Researcher: The target is a DUF1653 domain-containing protein, possibly just one domain of it, and the binder is a nanobody.

Target: MIKETAHDIVAGGIYQHYSGKQYRVIGVGRHSESLDEMVFYESLYNNSVGRLWCRPLPMWNEIVEVEGQKVPRFKFLFK

Starting nanobody: QVQLVESGGGVVQPGRSLRLSCAASGSISSFSAMGWYRQAPGKQRELVASILLIGDLTNYADSVKGRFTISRDNSKNTMYLQMNSLKPEDTAVYYCYAVRYSDNLPEGDEKTKYWGQGTQVTVSS

Predicted structure:
Amino acid sequence: MIKETAHDIVAGGIYQHYSGKQYRVIGVGRHSESLDEMVFYESLYNNSVGRLWCRPLPMWNEIVEVEGQKVPRFKFLFK
Amino acid sequence: QVQLVESGGGVVQPGRSLRLSCAASGSISSFSAMGWYRQAPGKQRELVASILLIGDLTNYADSVKGRFTISRDNSKNTMYLQMNSLKPEDTAVYYCYAVRYSDNLPEGDEKTKYWGQGTQVTVSS
């Protein structure tokens, strides 16, 4: 399984979260105080909390276990 | 509230086939996973097959690999289990299940499992 890095994250790309929900990546930036790389993305579904999100790059690239199977937290679908 | 309704169970001879269906009251594209468990009398409920929405990844118990195939049809909101080359050991109540994550956070801060009522499969000569 290909592990994504900041250079491999596709701005404007559509990704599927392991829950099945889809997101569009806006881009990668840095937290202004910690300097941690952050992936910025938006929901492609309605939810009650918000539309715009961010998370640390290492968490974006994680392999997680879902129903006994190891899958990427986010899988690139298309641009 | 999600309702899952199984159908397709019955009594068949060894070596025959059955196809189980699990119809959902809502869109199955909203579930992160769906699948089948079975429970024979006096035994623990065991996973038979599952399918994840991410990547359409499937998983099968070793005892059914090569004989059973899980699939889904989003347009009919239905998941299927094709059971070929049935053996007496496959006799059990088969339960459809589904998993949904909460819509409140991208990661889903709450996981909810839903179960059908079960359908009996009996394989006997």

Where is the site?

Modeller: It spans target strands and loops, including Gln16 to Lys21, aromatic Tyr23, Tyr41 and Trp53, basic Arg55 and Arg73, and the stretch around Glu67. Numbering is sequential along each chain, not an antibody scheme. All structures and binding changes here are computational predictions, not observations.

Researcher: What does changing the binder's leucine 52 to threonine, in CDR2, do?

Modeller: It is predicted to bind worse than the starting design, our reference until a candidate improves on it. Leu52 rests against target Val66, Glu67 and Gln69. The shorter, polar threonine may lose that fit, but no reliable structure emerges.

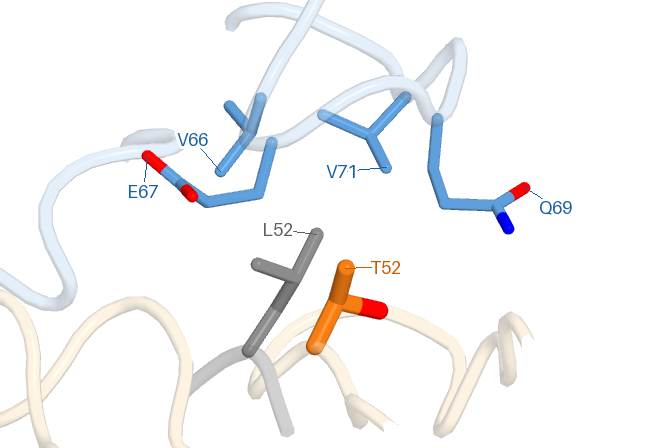
Leucine 52 to threonine, with the old side chain gray, the new one orange, and target Val66, Glu67, Gln69 and Val71 blue. Each close-up shows one of several predicted models, with close polar atoms joined by dashes; the text follows the consensus of the predictions, so the two can differ.

Researcher: And leucine 52 to aspartate?

Modeller: That is also expected to hurt. Its placement is uncertain, though an acid could repel target Glu67. Both substitutions suggest that leucine's nonpolar bulk matters.

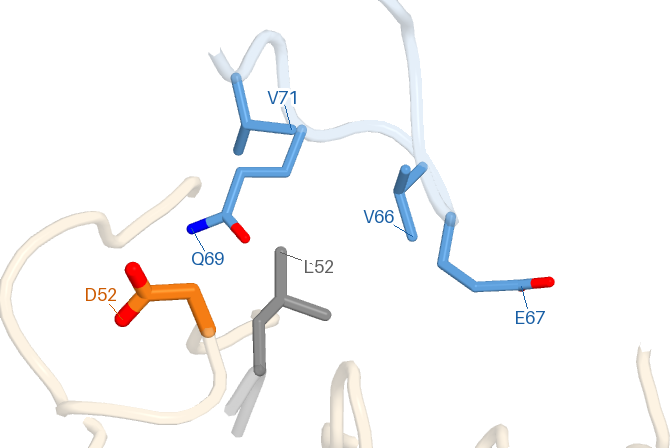
Leucine 52 to aspartate, with target Val66, Glu67 and Gln69.

Researcher: What about serine 32 to alanine, in CDR1?

Modeller: This candidate is a better predicted binder and becomes the reference. Either residue lies against target Ser19, and binder Val99 now meets target Glu67. The hydroxyl seems dispensable, and may be costly to bury.

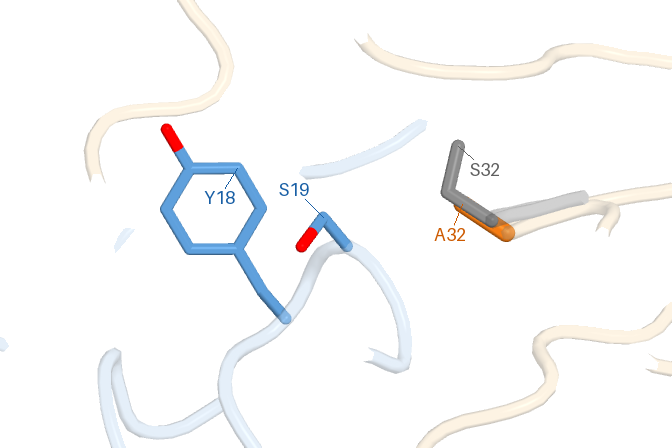
Serine 32 to alanine, with target Tyr18 and Ser19.

Researcher: Lysine 113 to asparagine, in CDR3?

Modeller: Predicted binding is about the same, so lysine stays. Its salt bridge to target Glu67 disappears with no steady contact in its place, suggesting that this charge pair contributes little.

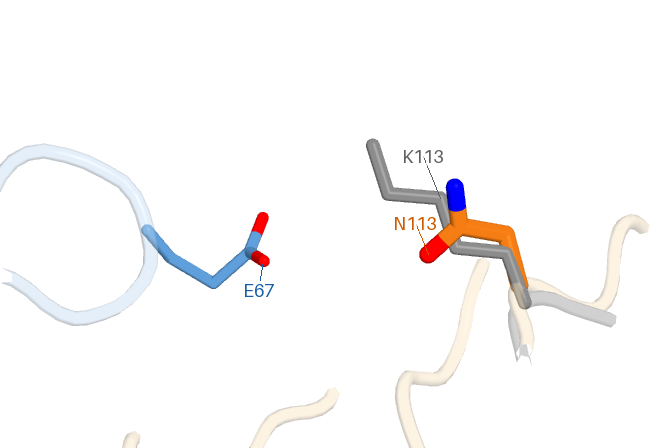
Lysine 113 to asparagine, with target Glu67.

Researcher: Suppose we pair alanine 32 to glycine with aspartate 103 to serine, in CDR3?

Modeller: The pair is predicted to destabilize the complex. In the reference, Ala32 contacts target Ser19, while Asp103 only grazes target Lys21, Tyr45 and Asn47. Glycine may sacrifice packing and loosen the loop, but the new structure is uncertain and neither substitution is isolated.

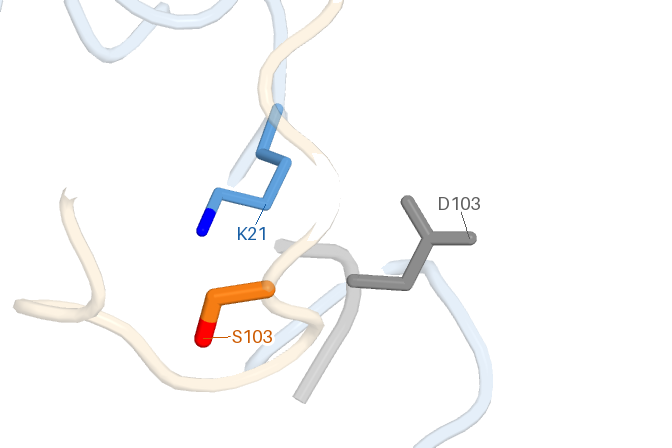
Aspartate 103 to serine, with target Lys21.

Researcher: Leucine 53 to phenylalanine, in CDR2?

Modeller: It is a poorer predicted binder. Leucine sits against target Gly20, whereas phenylalanine merely brushes target Gln16. The rigid ring may not fit so close to the target's backbone.

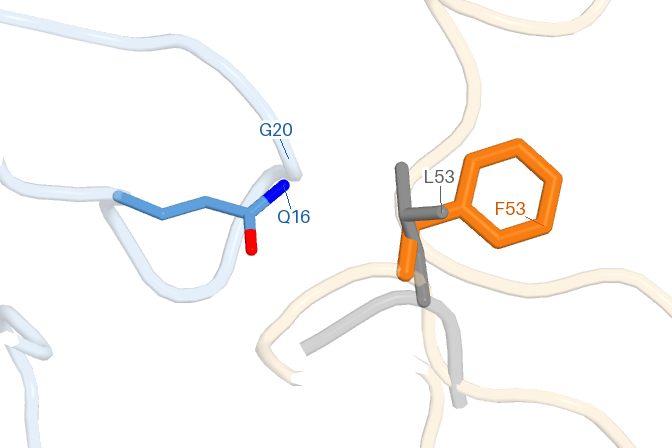
Leucine 53 to phenylalanine, with target Gln16 and Gly20.

Researcher: How does aspartate 103 to asparagine fare?

Modeller: It is expected to make little difference and is not kept. Both residues skim the target around Lys21 and Tyr45. Binder Leu105 and Glu107 gain hydrogen bonds while Asn104 loses its bond to target Ser48. The charge at 103 appears unnecessary.

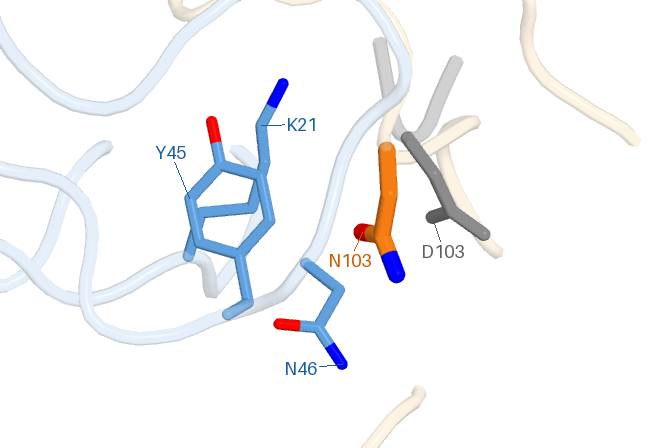
Aspartate 103 to asparagine, with target Lys21, Tyr45 and Asn46.

Researcher: Leucine 53 to tyrosine, together with leucine 105 to phenylalanine in CDR3?

Modeller: They are predicted to diminish binding. Beforehand, Leu53 meets target Gly20 and Leu105 lightly touches target Lys21, Tyr45, Asn47 and Val49. The candidate cannot be placed reliably. A ring at 53 is again suspect, but either substitution could be responsible.

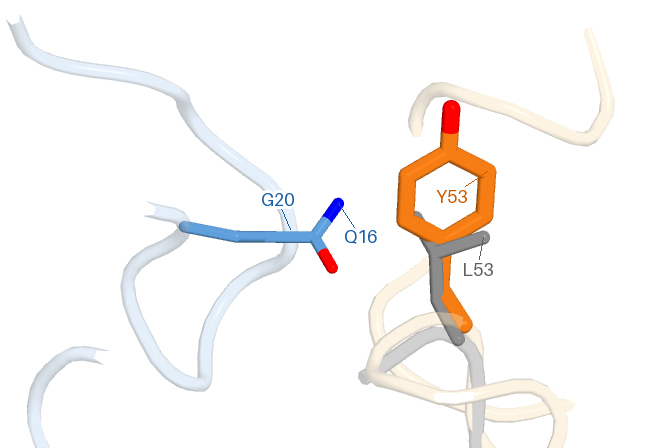
Leucine 53 to tyrosine, with target Gln16 and Gly20.

Researcher: What of leucine 57 to isoleucine in CDR2, plus valine 99 to isoleucine in CDR3?

Modeller: Predicted binding hardly moves, and the reference stands. Position 57 goes from a glancing contact to packing against target Gln69, and 99 stays against target Glu67. Small gains elsewhere may offset the loss of binder Lys113's salt bridge.

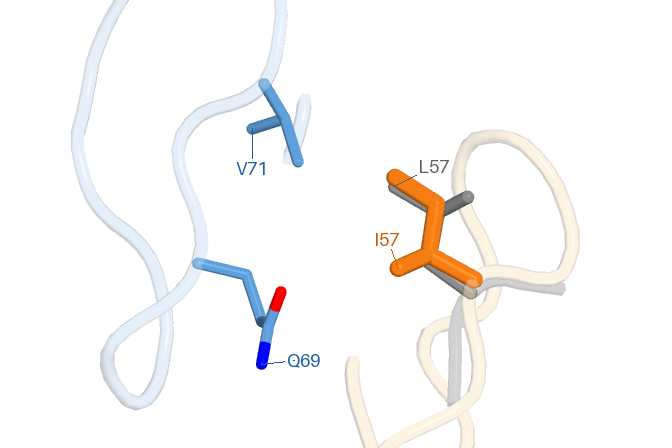
Leucine 57 to isoleucine, with target Gln69 and Val71.

Researcher: Alanine 32 to leucine, with leucine 53 to tyrosine?

Modeller: This candidate is predicted to bind far worse. The original residues lie against neighbouring target residues, Ser19 and Gly20. Enlarging both plausibly crowds that stretch, although there is no dependable structure to confirm it.

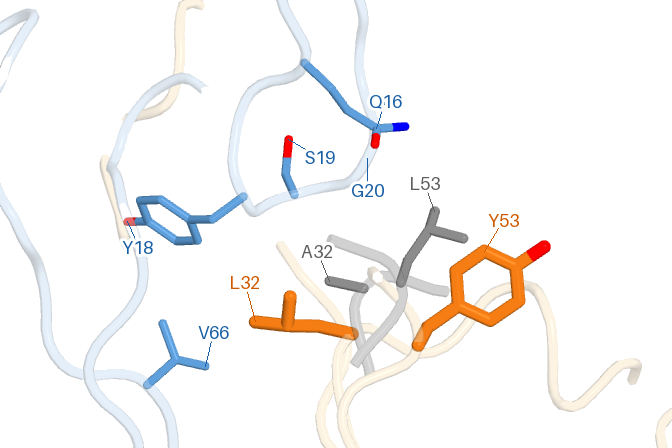
Alanine 32 to leucine and leucine 53 to tyrosine, with target Gln16, Tyr18, Ser19 and Gly20.

Researcher: Phenylalanine 31 to isoleucine in CDR1, with asparagine 104 to arginine in CDR3?

Modeller: Together they are predicted to boost binding, giving a new reference. Phe31 has no steady contact, while Ile31 brushes target Ser19 and Gly20. Position 104 trades a hydrogen bond to target Ser48 for a backbone-mediated one to Asn47. Binder Ser30 and Leu105 engage target Lys21, although binder Leu53 loses its packing and Lys113 its salt bridge. The loops may settle better overall, but neither substitution can take sole credit.

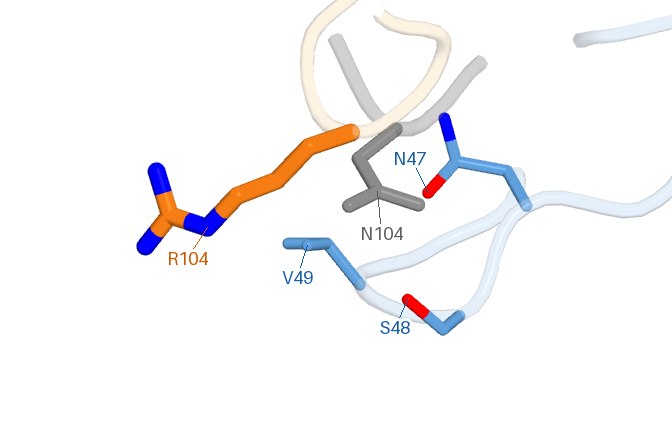
Asparagine 104 to arginine, with target Asn47, Ser48 and Val49.

Researcher: How about leucine 53 to serine with leucine 57 to isoleucine?

Modeller: The combination is expected to help, and both carry forward. Leu53 by now only grazes target Gln16, and serine lightly touches that residue and Gly20. Ile57 fits against target Gln69 more closely than leucine does. Shedding underused bulk, improving that packing, or both could explain it.

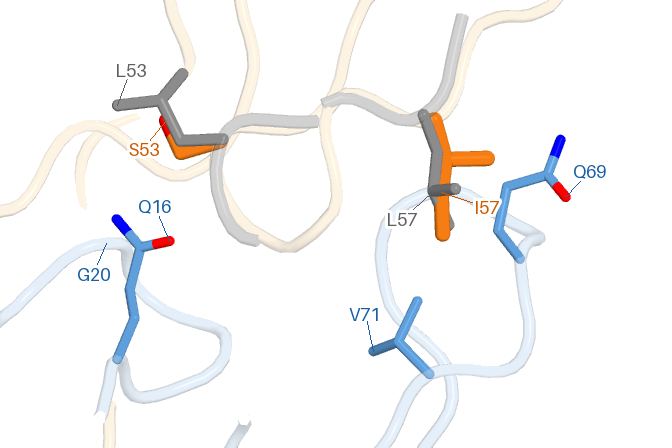
Leucine 53 to serine and leucine 57 to isoleucine, with target Gln16, Gly20, Gln69 and Val71.

Researcher: Isoleucine 31 to asparagine, plus glutamate 107 to glutamine in CDR3?

Modeller: That makes a poorer predicted binder. Glu107 forms salt bridges with target Arg55 and Arg73 and hydrogen bonds with His17 and Tyr18. Neutral glutamine has only a backbone hydrogen bond to target Tyr18. Asn31 remains peripheral, but binder Ser29 and Ser30 let go of target Lys21. Losing the charge is a likely cause, though the CDR1 substitution may contribute.

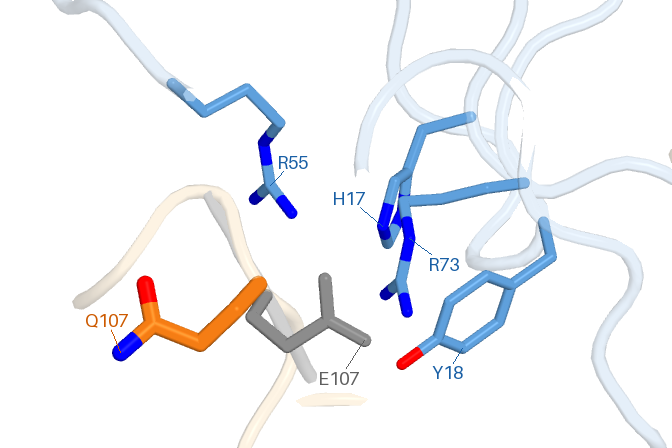
Glutamate 107 to glutamine, with target His17, Tyr18, Arg55 and Arg73.

Researcher: And glutamate 107 to aspartate?

Modeller: It is predicted to stabilize the complex and becomes the reference. Aspartate gives up the hydrogen bond to target Tyr18 but still rests against it, and keeps the salt bridges and the bond to target His17. Binder Leu105 now reaches target Trp53. Perhaps the shorter acid draws the loop closer while preserving the charge pairing.

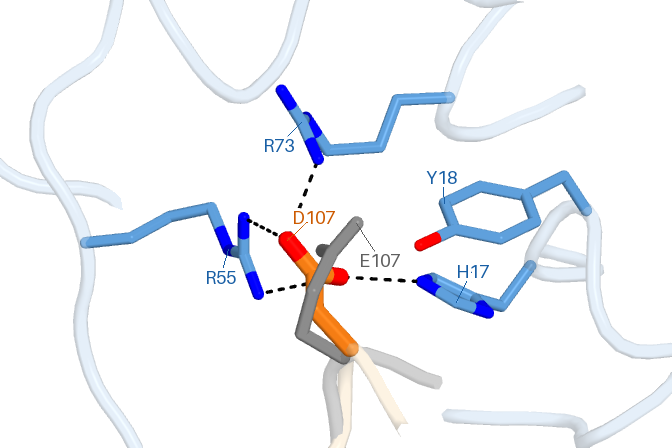
Glutamate 107 to aspartate, with target His17, Tyr18, Arg55 and Arg73.

Researcher: Aspartate 107 to tryptophan?

Modeller: It is expected to hurt greatly. The salt bridges and the bond to target His17 vanish, leaving a backbone hydrogen bond to target Tyr18. Binder Leu105 also leaves target Trp53, and binder Pro106 loses its own bond to His17. A large neutral ring cannot complement the arginines and probably displaces the loop.

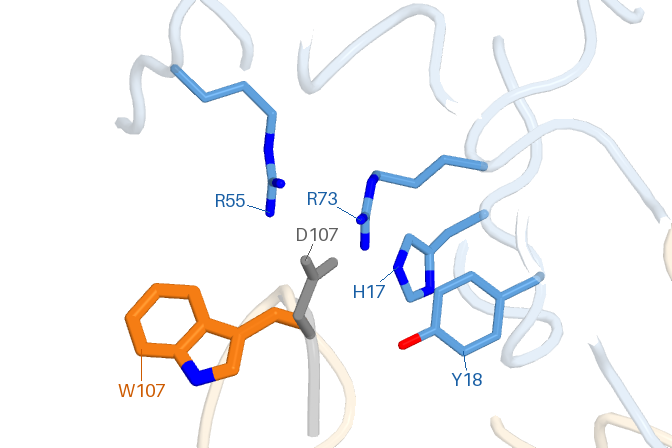
Aspartate 107 to tryptophan, with target His17, Tyr18, Arg55 and Arg73.

Researcher: Isoleucine 57 to tryptophan, with proline 106 to aspartate in CDR3?

Modeller: This is a far poorer predicted binder. Pro106 nestles against target Tyr23, Tyr41 and Trp53. Aspartate gains a hydrogen bond to target Tyr41 and a salt bridge to Arg55, but both it and binder Leu105 lose Trp53. Trp57 leans on target Gln69, which Ile57 only skims in the current reference. Burying a charge among aromatics and losing proline's rigidity may outweigh the new bonds, though tryptophan could share the blame.

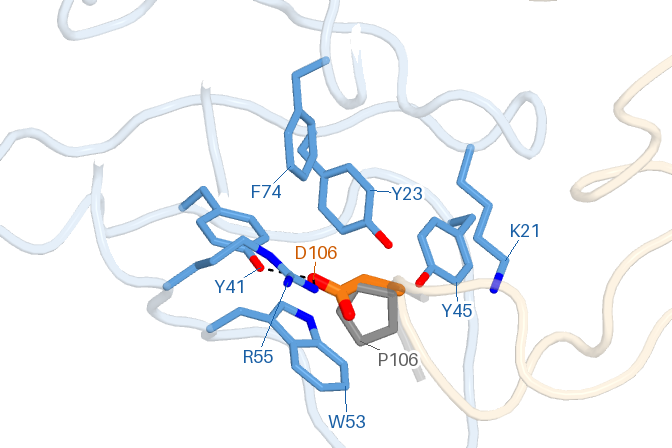
Proline 106 to aspartate, with target Tyr23, Tyr41, Trp53 and Arg55.

Researcher: Glutamate 110 to lysine and lysine 113 to arginine, both in CDR3?

Modeller: Predicted binding is essentially unchanged, so neither is kept. Position 110 has no lasting target contact either way. Arg113 restores a salt bridge to target Glu67, again suggesting that this pairing matters little.

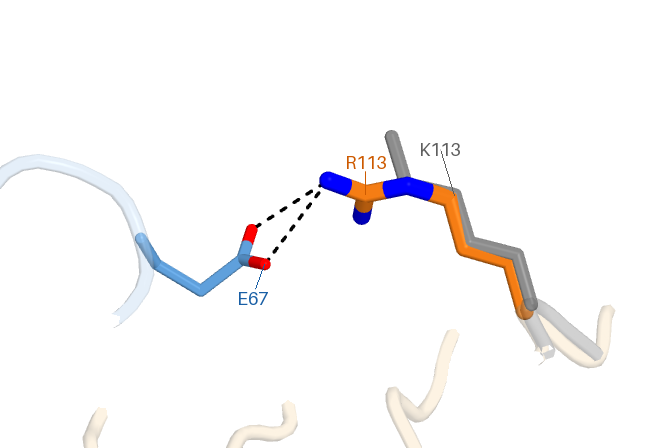
Lysine 113 to arginine, with target Glu67.

Researcher: Which design is best overall?

Modeller: The one carrying Ile31, Ala32, Ser53, Ile57, Arg104 and Asp107. It is predicted to bind far better than the start, with moderate confidence in its modelled interface.

Final nanobody: QVQLVESGGGVVQPGRSLRLSCAASGSISSIAAMGWYRQAPGKQRELVASILSIGDITNYADSVKGRFTISRDNSKNTMYLQMNSLKPEDTAVYYCYAVRYSDRLPDGDEKTKYWGQGTQVTVSS

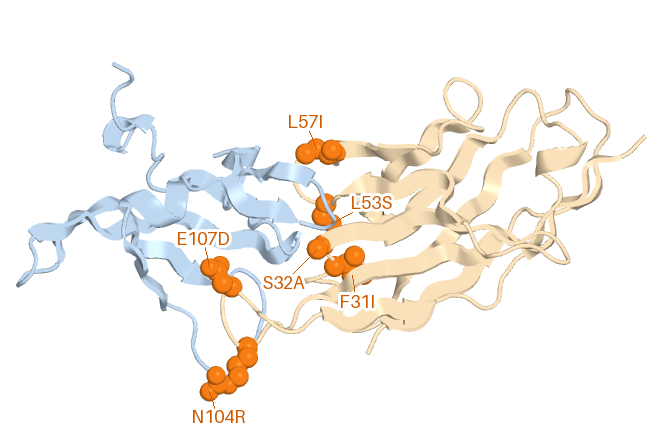
The final complex, with the target pale blue, the binder pale orange, and side chains that differ from the start as orange spheres.

Researcher: So what does this target want from a binder?

Modeller: The predictions favor a CDR3 with an acid at 107, preferably aspartate, facing target Arg55 and Arg73. Beside it, Pro106 sits against the target's aromatic cluster and Leu105 against Trp53, supported by backbone hydrogen bonds to target His17 and Lys21. They also favor nonpolar leucine at binder position 52 and small residues at 32 and 53, near target Ser19 and Gly20. Binder Ile54 and Tyr101 contact target Tyr18 but are untested, while Ile31, Arg104, Ser53 and Ile57 are supported only in pairs.

The predictions argue against short polar residues at 52, rings at 53 and losing the charge at 107, and less directly against bulk at 32 or an acid at 106. A salt bridge from 113 appears to offer little.